Burying a greasy side chain is usually favorable, while burying a charge without a partner is costly. The site considered here, on a DUF4406 domain-containing protein from a Clostridiales bacterium, mixes the two: leucines, isoleucines and prolines lie among acidic and basic residues, across helices and loops. A nanobody has to cover the former while accommodating the latter. No binding measurements enter this account, and every structure and outcome is a prediction.

The target sequence: MNADNLIVKLKQIQLGILPAESITEDVDPLIELLELLTIERISVPPAGENSVFIAGDISGHMDVLLRRNLDAENLLKRHGHKVLNPLTIIPEKTGWQPAMRICLQALIKNCSSIALYPDWNKSRDAQVQFLLASQLGYNVIRL

The starting nanobody: EVQLVESGGGLVQAGGSLRLSCVASGITSLSYAMAWYRQPPGNERDWVATIVPRATAYADSVKGRFTVSRDNAKNTLYLQMNSLEPEDTATYYCWDYLREIWGQGTLVTVSS

Predicted complex (target, then binder):
Amino acid sequence: MNADNLIVKLKQIQLGILPAESITEDVDPLIELLELLTIERISVPPAGENSVFIAGDISGHMDVLLRRNLDAENLLKRHGHKVLNPLTIIPEKTGWQPAMRICLQALIKNCSSIALYPDWNKSRDAQVQFLLASQLGYNVIRL
Amino acid sequence: EVQLVESGGGLVQAGGSLRLSCVASGITSLSYAMAWYRQPPGNERDWVATIVPRATAYADSVKGRFTVSRDNAKNTLYLQMNSLEPEDTATYYCWDYLREIWGQGTLVTVSS
Repeated sequence: MNADNLIVKLKQIQLGILPAESITEDVDPLIELLELLTIERISVPPAGENSVFIAGDISGHMDVLLRRNLDAENLLKRHGHKVLNPLTIIPEKTGWQPAMRICLQALIKNCSSIALYPDWNKSRDAQVQFLLASQLGYNVIRL
Repeated sequence: EVQLVESGGGLVQAGGSLRLSCVASGITSLSYAMAWYRQPPGNERDWVATIVPRATAYADSVKGRFTVSRDNAKNTLYLQMNSLEPEDTATYYCWDYLREIWGQGTLVTVSS
């Protein structure tokens, strides 16, 4: 399985073309993707592998989203966690699909934990992020 | 080698203003996300403000008094500090989120 095919399937789930359950039918492609990332792990520095990814919307009312994520980031840091705040890694003038690709790549490469807001299940973006993290066995932190 | 250098600190009376600068060298542009932190004497480093391409955010203690901005042509991050209070006394640091590096710090002392 290549990453492009997985991304297409995730987009179809986001758009409502495929149900969320359809990704569980592609376990072998997910395993193949994980094996590819594992093989290349030696050539890619594992900076921040222990980072906690803050799940949530990556677009919308950015002032509100940024403040909420910075509050969570500061709370997690006070408890000794290294934090990956997705809103700090998105380039200027980036549409949702490229931004989500950047965020999911960081989730896979740099994080072993995911932090969930109480209302995460009302966020499409958080649902995509959590689905991937859950299937990969990430530790879950409730905010 | 990438380095961040803060400047603009000094002694100022309460109610006064200062503008801090953070200049990056060894790179062609600042990262998308930059922040200011401060460390009061004898205390831990506290978050002050963050700027990303589409938003800024401030700690409650400085909101309305401090403004973070950037000039990408000059590779410089700014912190405009107005209505300064003695509690603002600290060493101020800039932070580059992408590169995960700190500046050297600039001391701000606010006298009553």

Numbering runs sequentially along each chain and follows no antibody scheme. Each trial makes a mutation in the nanobody and compares the result with the parent sequence, meaning the best design up to that point.

Q: What does P53L do in CDR2?

A: The variant is predicted to bind far more weakly. The binder's Pro53 rests against Glu92 in a target loop, whereas with leucine no reliable pose emerges. Proline is compact and restrains the backbone, so the mutation may cost both fit and loop shape. The parent sequence stays.

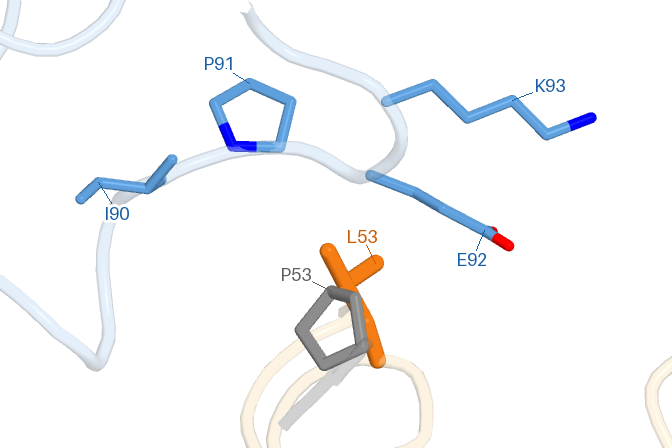
P53L laid onto the parent pose near target Ile90, Pro91, Glu92 and Lys93, with the old side chain gray, the new one orange and target residues blue. Dashes in these pictures mark polar contacts in a single prediction; the text follows the consensus of the predictions, so the two can differ.

Q: How does Y97F, which removes a hydroxyl from CDR3, fare?

A: Computed binding is essentially unchanged, and the mutation is not kept. Tyr97 hydrogen-bonds to the target's Glu73 and leans on its Thr88. Phenylalanine cannot make that bond and settles against target Leu70 instead. Other contacts appear, including a bond from the backbone of binder Thr56 to target Asp63, and these may offset the loss.

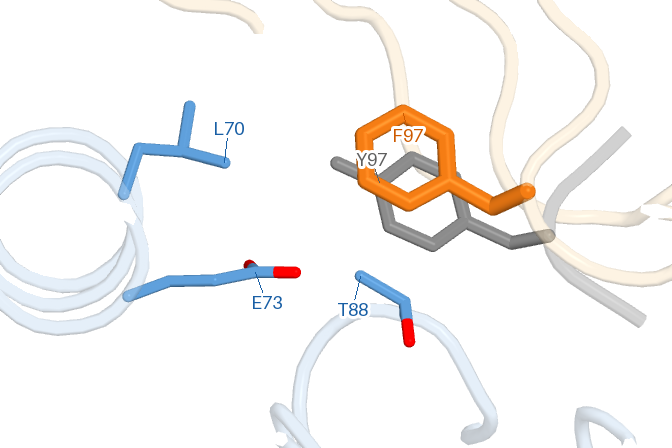
Y97F with target Leu70, Glu73 and Thr88.

Q: What happens with Y58W in CDR2?

A: It underperforms badly in silico and is dropped. Tyr58 hydrogen-bonds to the target's Arg67 through its backbone, which tryptophan could in principle also do. Yet the variant cannot be placed on the target with confidence. The contacts do not explain this, though the larger ring might disturb the binder's own structure.

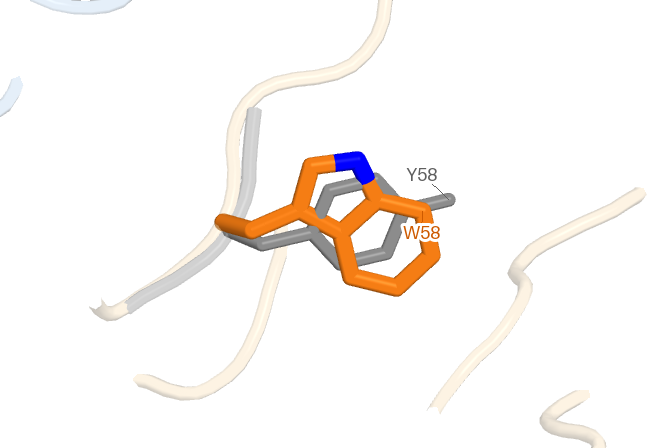
Y58W laid onto the parent pose, with no target residue near enough to draw.

Q: Next door, what is the effect of A57D?

A: Predicted binding is much weaker, so alanine stays. The methyl group of Ala57 lies against Leu66 and Arg67 on a target helix, and the aspartate variant has no dependable pose. A nearby arginine might seem to invite an acid, but pressing a larger, charged group against leucine probably costs more than any pairing could return.

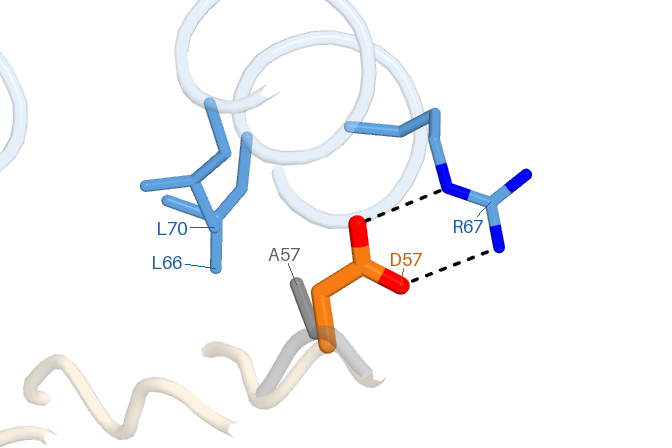
A57D with target Leu66, Arg67 and Leu70.

Q: What about V52L, one carbon larger?

A: Computed binding goes down sharply, and the parent sequence stands. The binder's Val52 touches the target's Leu66, while leucine leaves the binding mode uncertain. Both side chains are hydrophobic, so shape is the likely issue: valine branches close to the backbone, and leucine reaches farther into what may be a snug space.

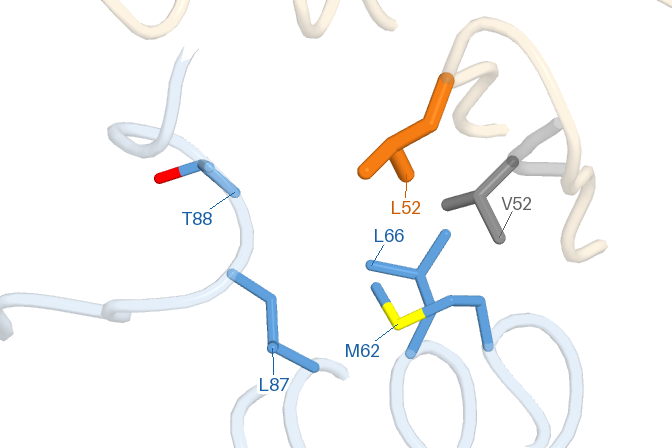
V52L with target Met62, Leu66, Leu87 and Thr88.

Q: Returning to position 58, what does Y58S do?

A: This variant is predicted to bind more tightly and becomes the parent sequence. Ser58 keeps the backbone hydrogen bond to target Arg67, and the binder's Tyr97 now also packs against target Glu73. The ring was evidently unnecessary for the backbone bond. Taken with tryptophan, the result suggests that less bulk helps here, perhaps by letting the binder seat better.

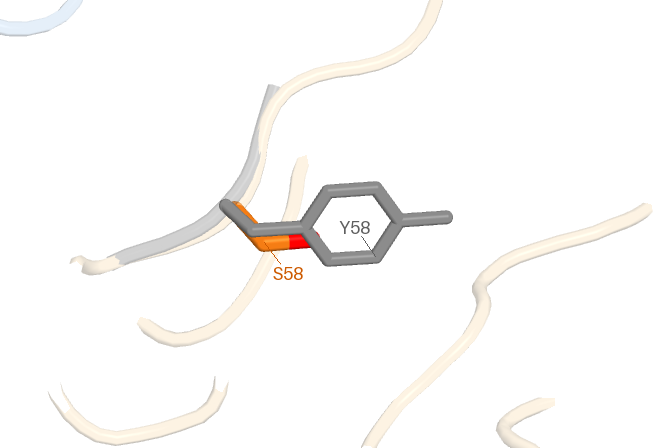
Y58S with the old binder laid onto the new pose and no target residue near enough to draw.

Q: How does L98N in CDR3 compare?

A: It is superior by the score and is carried forward. Leu98 has no consistent contact with the target, and asparagine only grazes the target's Thr88 and Ile89. Such faint contact explains little. One possibility is that a polar group suits this spot better than a hydrophobic one with nothing to cover.

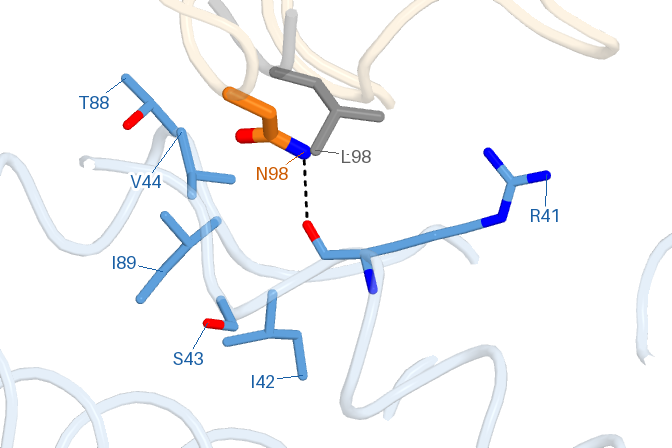
L98N with target Arg41, Ile42, Ser43, Val44, Thr88 and Ile89.

Q: What follows from Y97K, which trades a ring for a positive charge?

A: Computed binding goes up, and Lys97 joins the parent sequence. Tyrosine's hydrogen bond to target Glu73 becomes a salt bridge, and the contact with target Thr88 survives. In CDR1, the binder's Tyr32 gains packing against the target's Ile42, Ile89 and Ile90.

There are costs. Lys97 sits near the target's like-charged Lys77, binder Glu100 loses its salt bridge to target Lys82, and binder Trp47 leaves target Asn74. The new charge pair and the broader hydrophobic contact plausibly outweigh them.

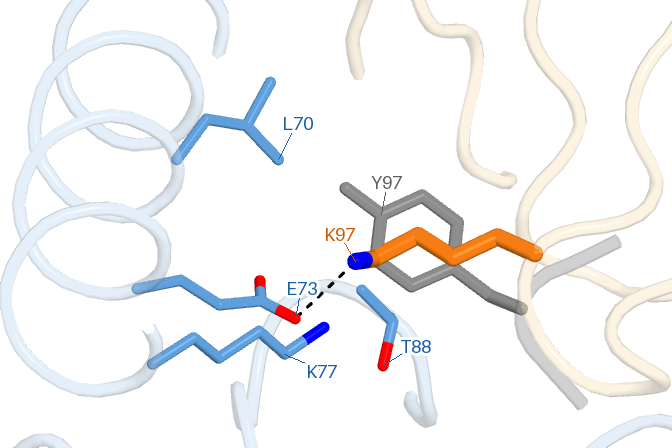
Y97K with target Leu70, Glu73, Lys77 and Thr88.

Q: What does R54K, which keeps the charge, do in CDR2?

A: Predicted binding is weaker, and arginine is retained. In the current parent sequence, Arg54 hydrogen-bonds to the backbone of target Ile58 and lies against the target's Met62, Ile90 and Pro91. Lysine bonds to the backbone of target Thr94 instead, keeping Met62 and Ile90 but losing Pro91. A bond that binder Asn98 now makes to the backbone of target Ile42 also disappears. Positive charge alone does not seem to reproduce arginine's fit.

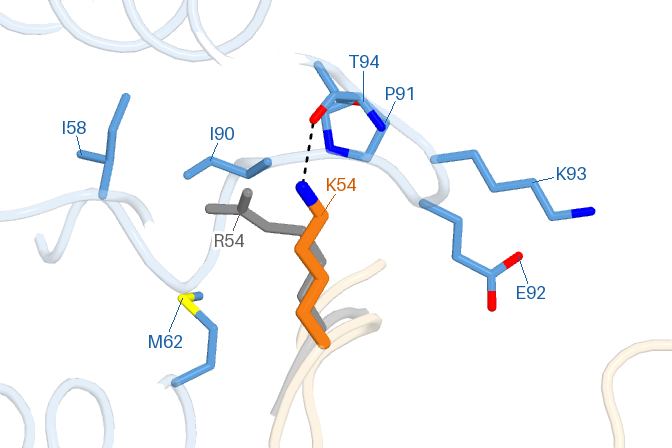
R54K with target Ile58, Met62, Ile90, Pro91, Glu92, Lys93 and Thr94.

Q: In CDR1, what comes of S29T?

A: The variant performs about level with the parent sequence in silico and is not adopted. Ser29 sits against the target's Ile42, which threonine only brushes. The added methyl group apparently finds nothing useful to cover.

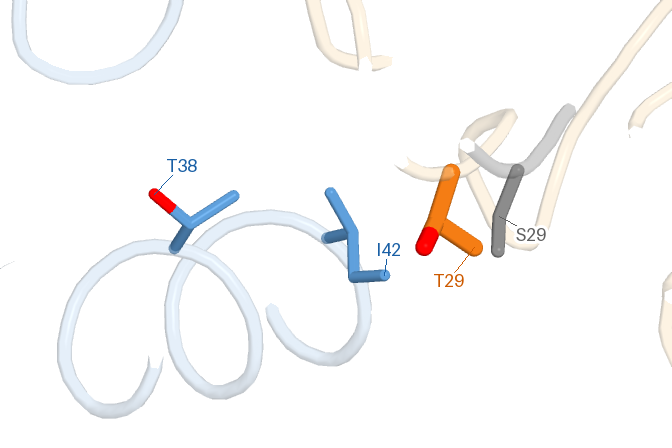
S29T with target Thr38 and Ile42.

Q: How does P53M, with its flexible side chain, fare?

A: It is far inferior by the score, so proline remains. Binder Pro53 by now nestles against the target's Ile90, Pro91 and Glu92, and methionine yields no trustworthy pose. Since leucine behaved alike, hydrophobic character seems insufficient without proline's compact, rigid ring.

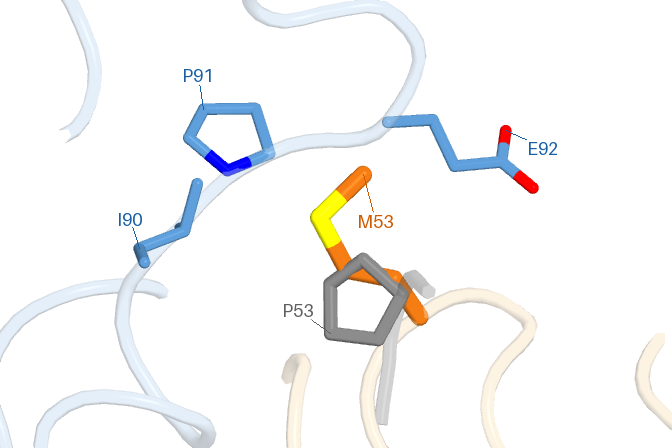
P53M laid onto the parent pose near target Ile90, Pro91 and Glu92.

Q: What is the effect of A55I in the same loop?

A: The variant is predicted to bind much more weakly and is set aside. Ala55 fits against the target's Met62 and Leu66, but with isoleucine the complex has no convincing arrangement. Those neighbors suit a hydrophobic group chemically, so the likely obstacle is lack of room for a branched one.

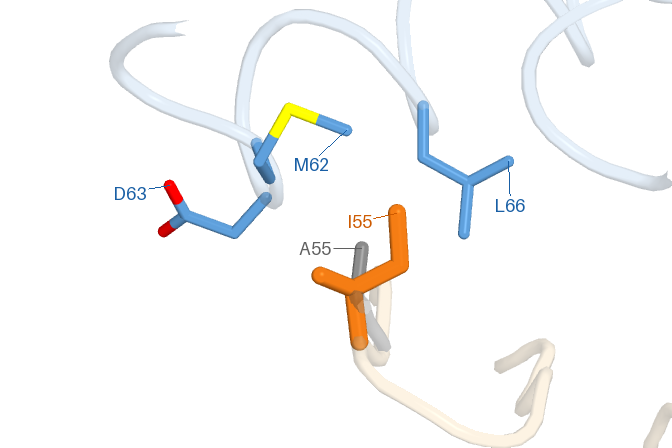
A55I with target Met62, Asp63 and Leu66.

Q: What happens when R54M removes a charge?

A: Computed binding holds roughly steady, and the parent sequence is unchanged. Methionine gives up arginine's bond to target Ile58 and its contacts with Met62 and Ile90, lying instead along the target's Pro91 and Glu92. Neither the charge nor that bond appears essential. Methionine and arginine both touch Pro91 while lysine does not, which may matter more.

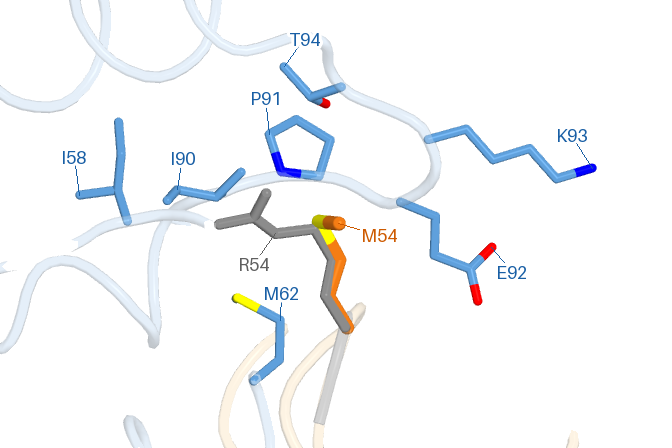
R54M with target Ile58, Met62, Ile90, Pro91, Glu92, Lys93 and Thr94.

Q: And N98D, from amide to acid?

A: Predicted binding is about the same, and asparagine stays. Asn98 hydrogen-bonds to the backbone of target Ile42, whereas aspartate makes no lasting contact. Binder Tyr32 also loses Ile42, though binder Arg99 is no longer close to the target's like-charged Arg41. These effects may cancel, or asparagine's earlier advantage over leucine may owe more to polarity than to a particular bond.

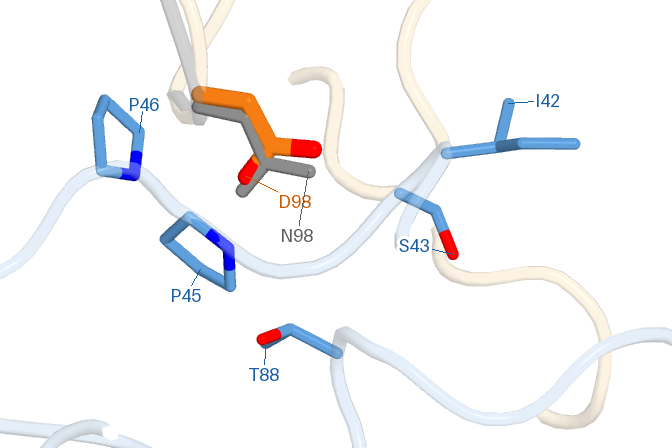
N98D with target Ile42, Ser43, Pro45, Pro46 and Thr88.

Q: What does R54H do?

A: Computed binding drops steeply, and arginine is kept. Histidine merely skims the target's Met62, Asp63 and Glu92, losing the bond to Ile58 and the packing on Ile90 and Pro91. Binder Asn98 shifts its bond from the backbone of target Ile42 to that of Thr88. A short, stiff ring probably cannot follow this surface as arginine and methionine do.

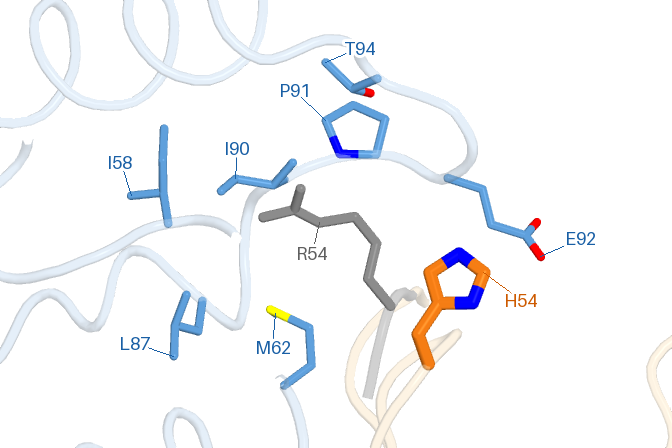
R54H with target Ile58, Met62, Leu87, Ile90, Pro91, Glu92 and Thr94.

The best design overall is Y58S/Y97K/L98N. It is predicted to bind far more tightly than the starting nanobody, and its modelled interface is a confident one.

Its sequence: EVQLVESGGGLVQAGGSLRLSCVASGITSLSYAMAWYRQPPGNERDWVATIVPRATASADSVKGRFTVSRDNAKNTLYLQMNSLEPEDTATYYCWDKNREIWGQGTLVTVSS

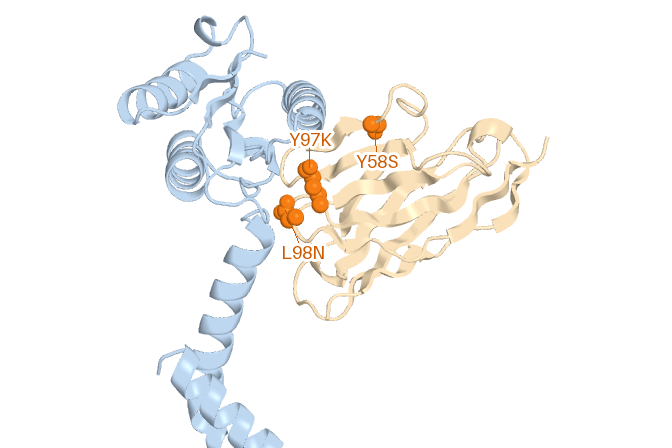
The final complex, with the target pale blue, the binder pale orange and side chains that differ from the start as orange spheres.

For this target, the predictions favor a compact CDR2 pressed against the helix bearing Met62, Leu66 and Arg67 and the loop from Ile90 to Glu92. The binder's Val52, Pro53, Ala55 and Ala57 are best left alone, since every bulkier or charged replacement tried there sharply lowers computed binding. Position 58 bonds to the target through its backbone and does best with a small serine. Position 54 suits arginine or methionine, long side chains that reach target Pro91, while lysine and especially histidine are disfavored.

In CDR3, the predictions favor lysine at 97 to pair with target Glu73, and a small polar residue at 98 in place of leucine. The modelled interface also relies on binder Tyr32 covering the target's Ile42 and Ile89 to Pro91, Trp47 and Thr50 covering its Leu70, and Asp60 pairing with its Arg67, although none of those binder positions was mutated. The main thing to avoid is extra bulk in CDR2, even where the target surface is hydrophobic.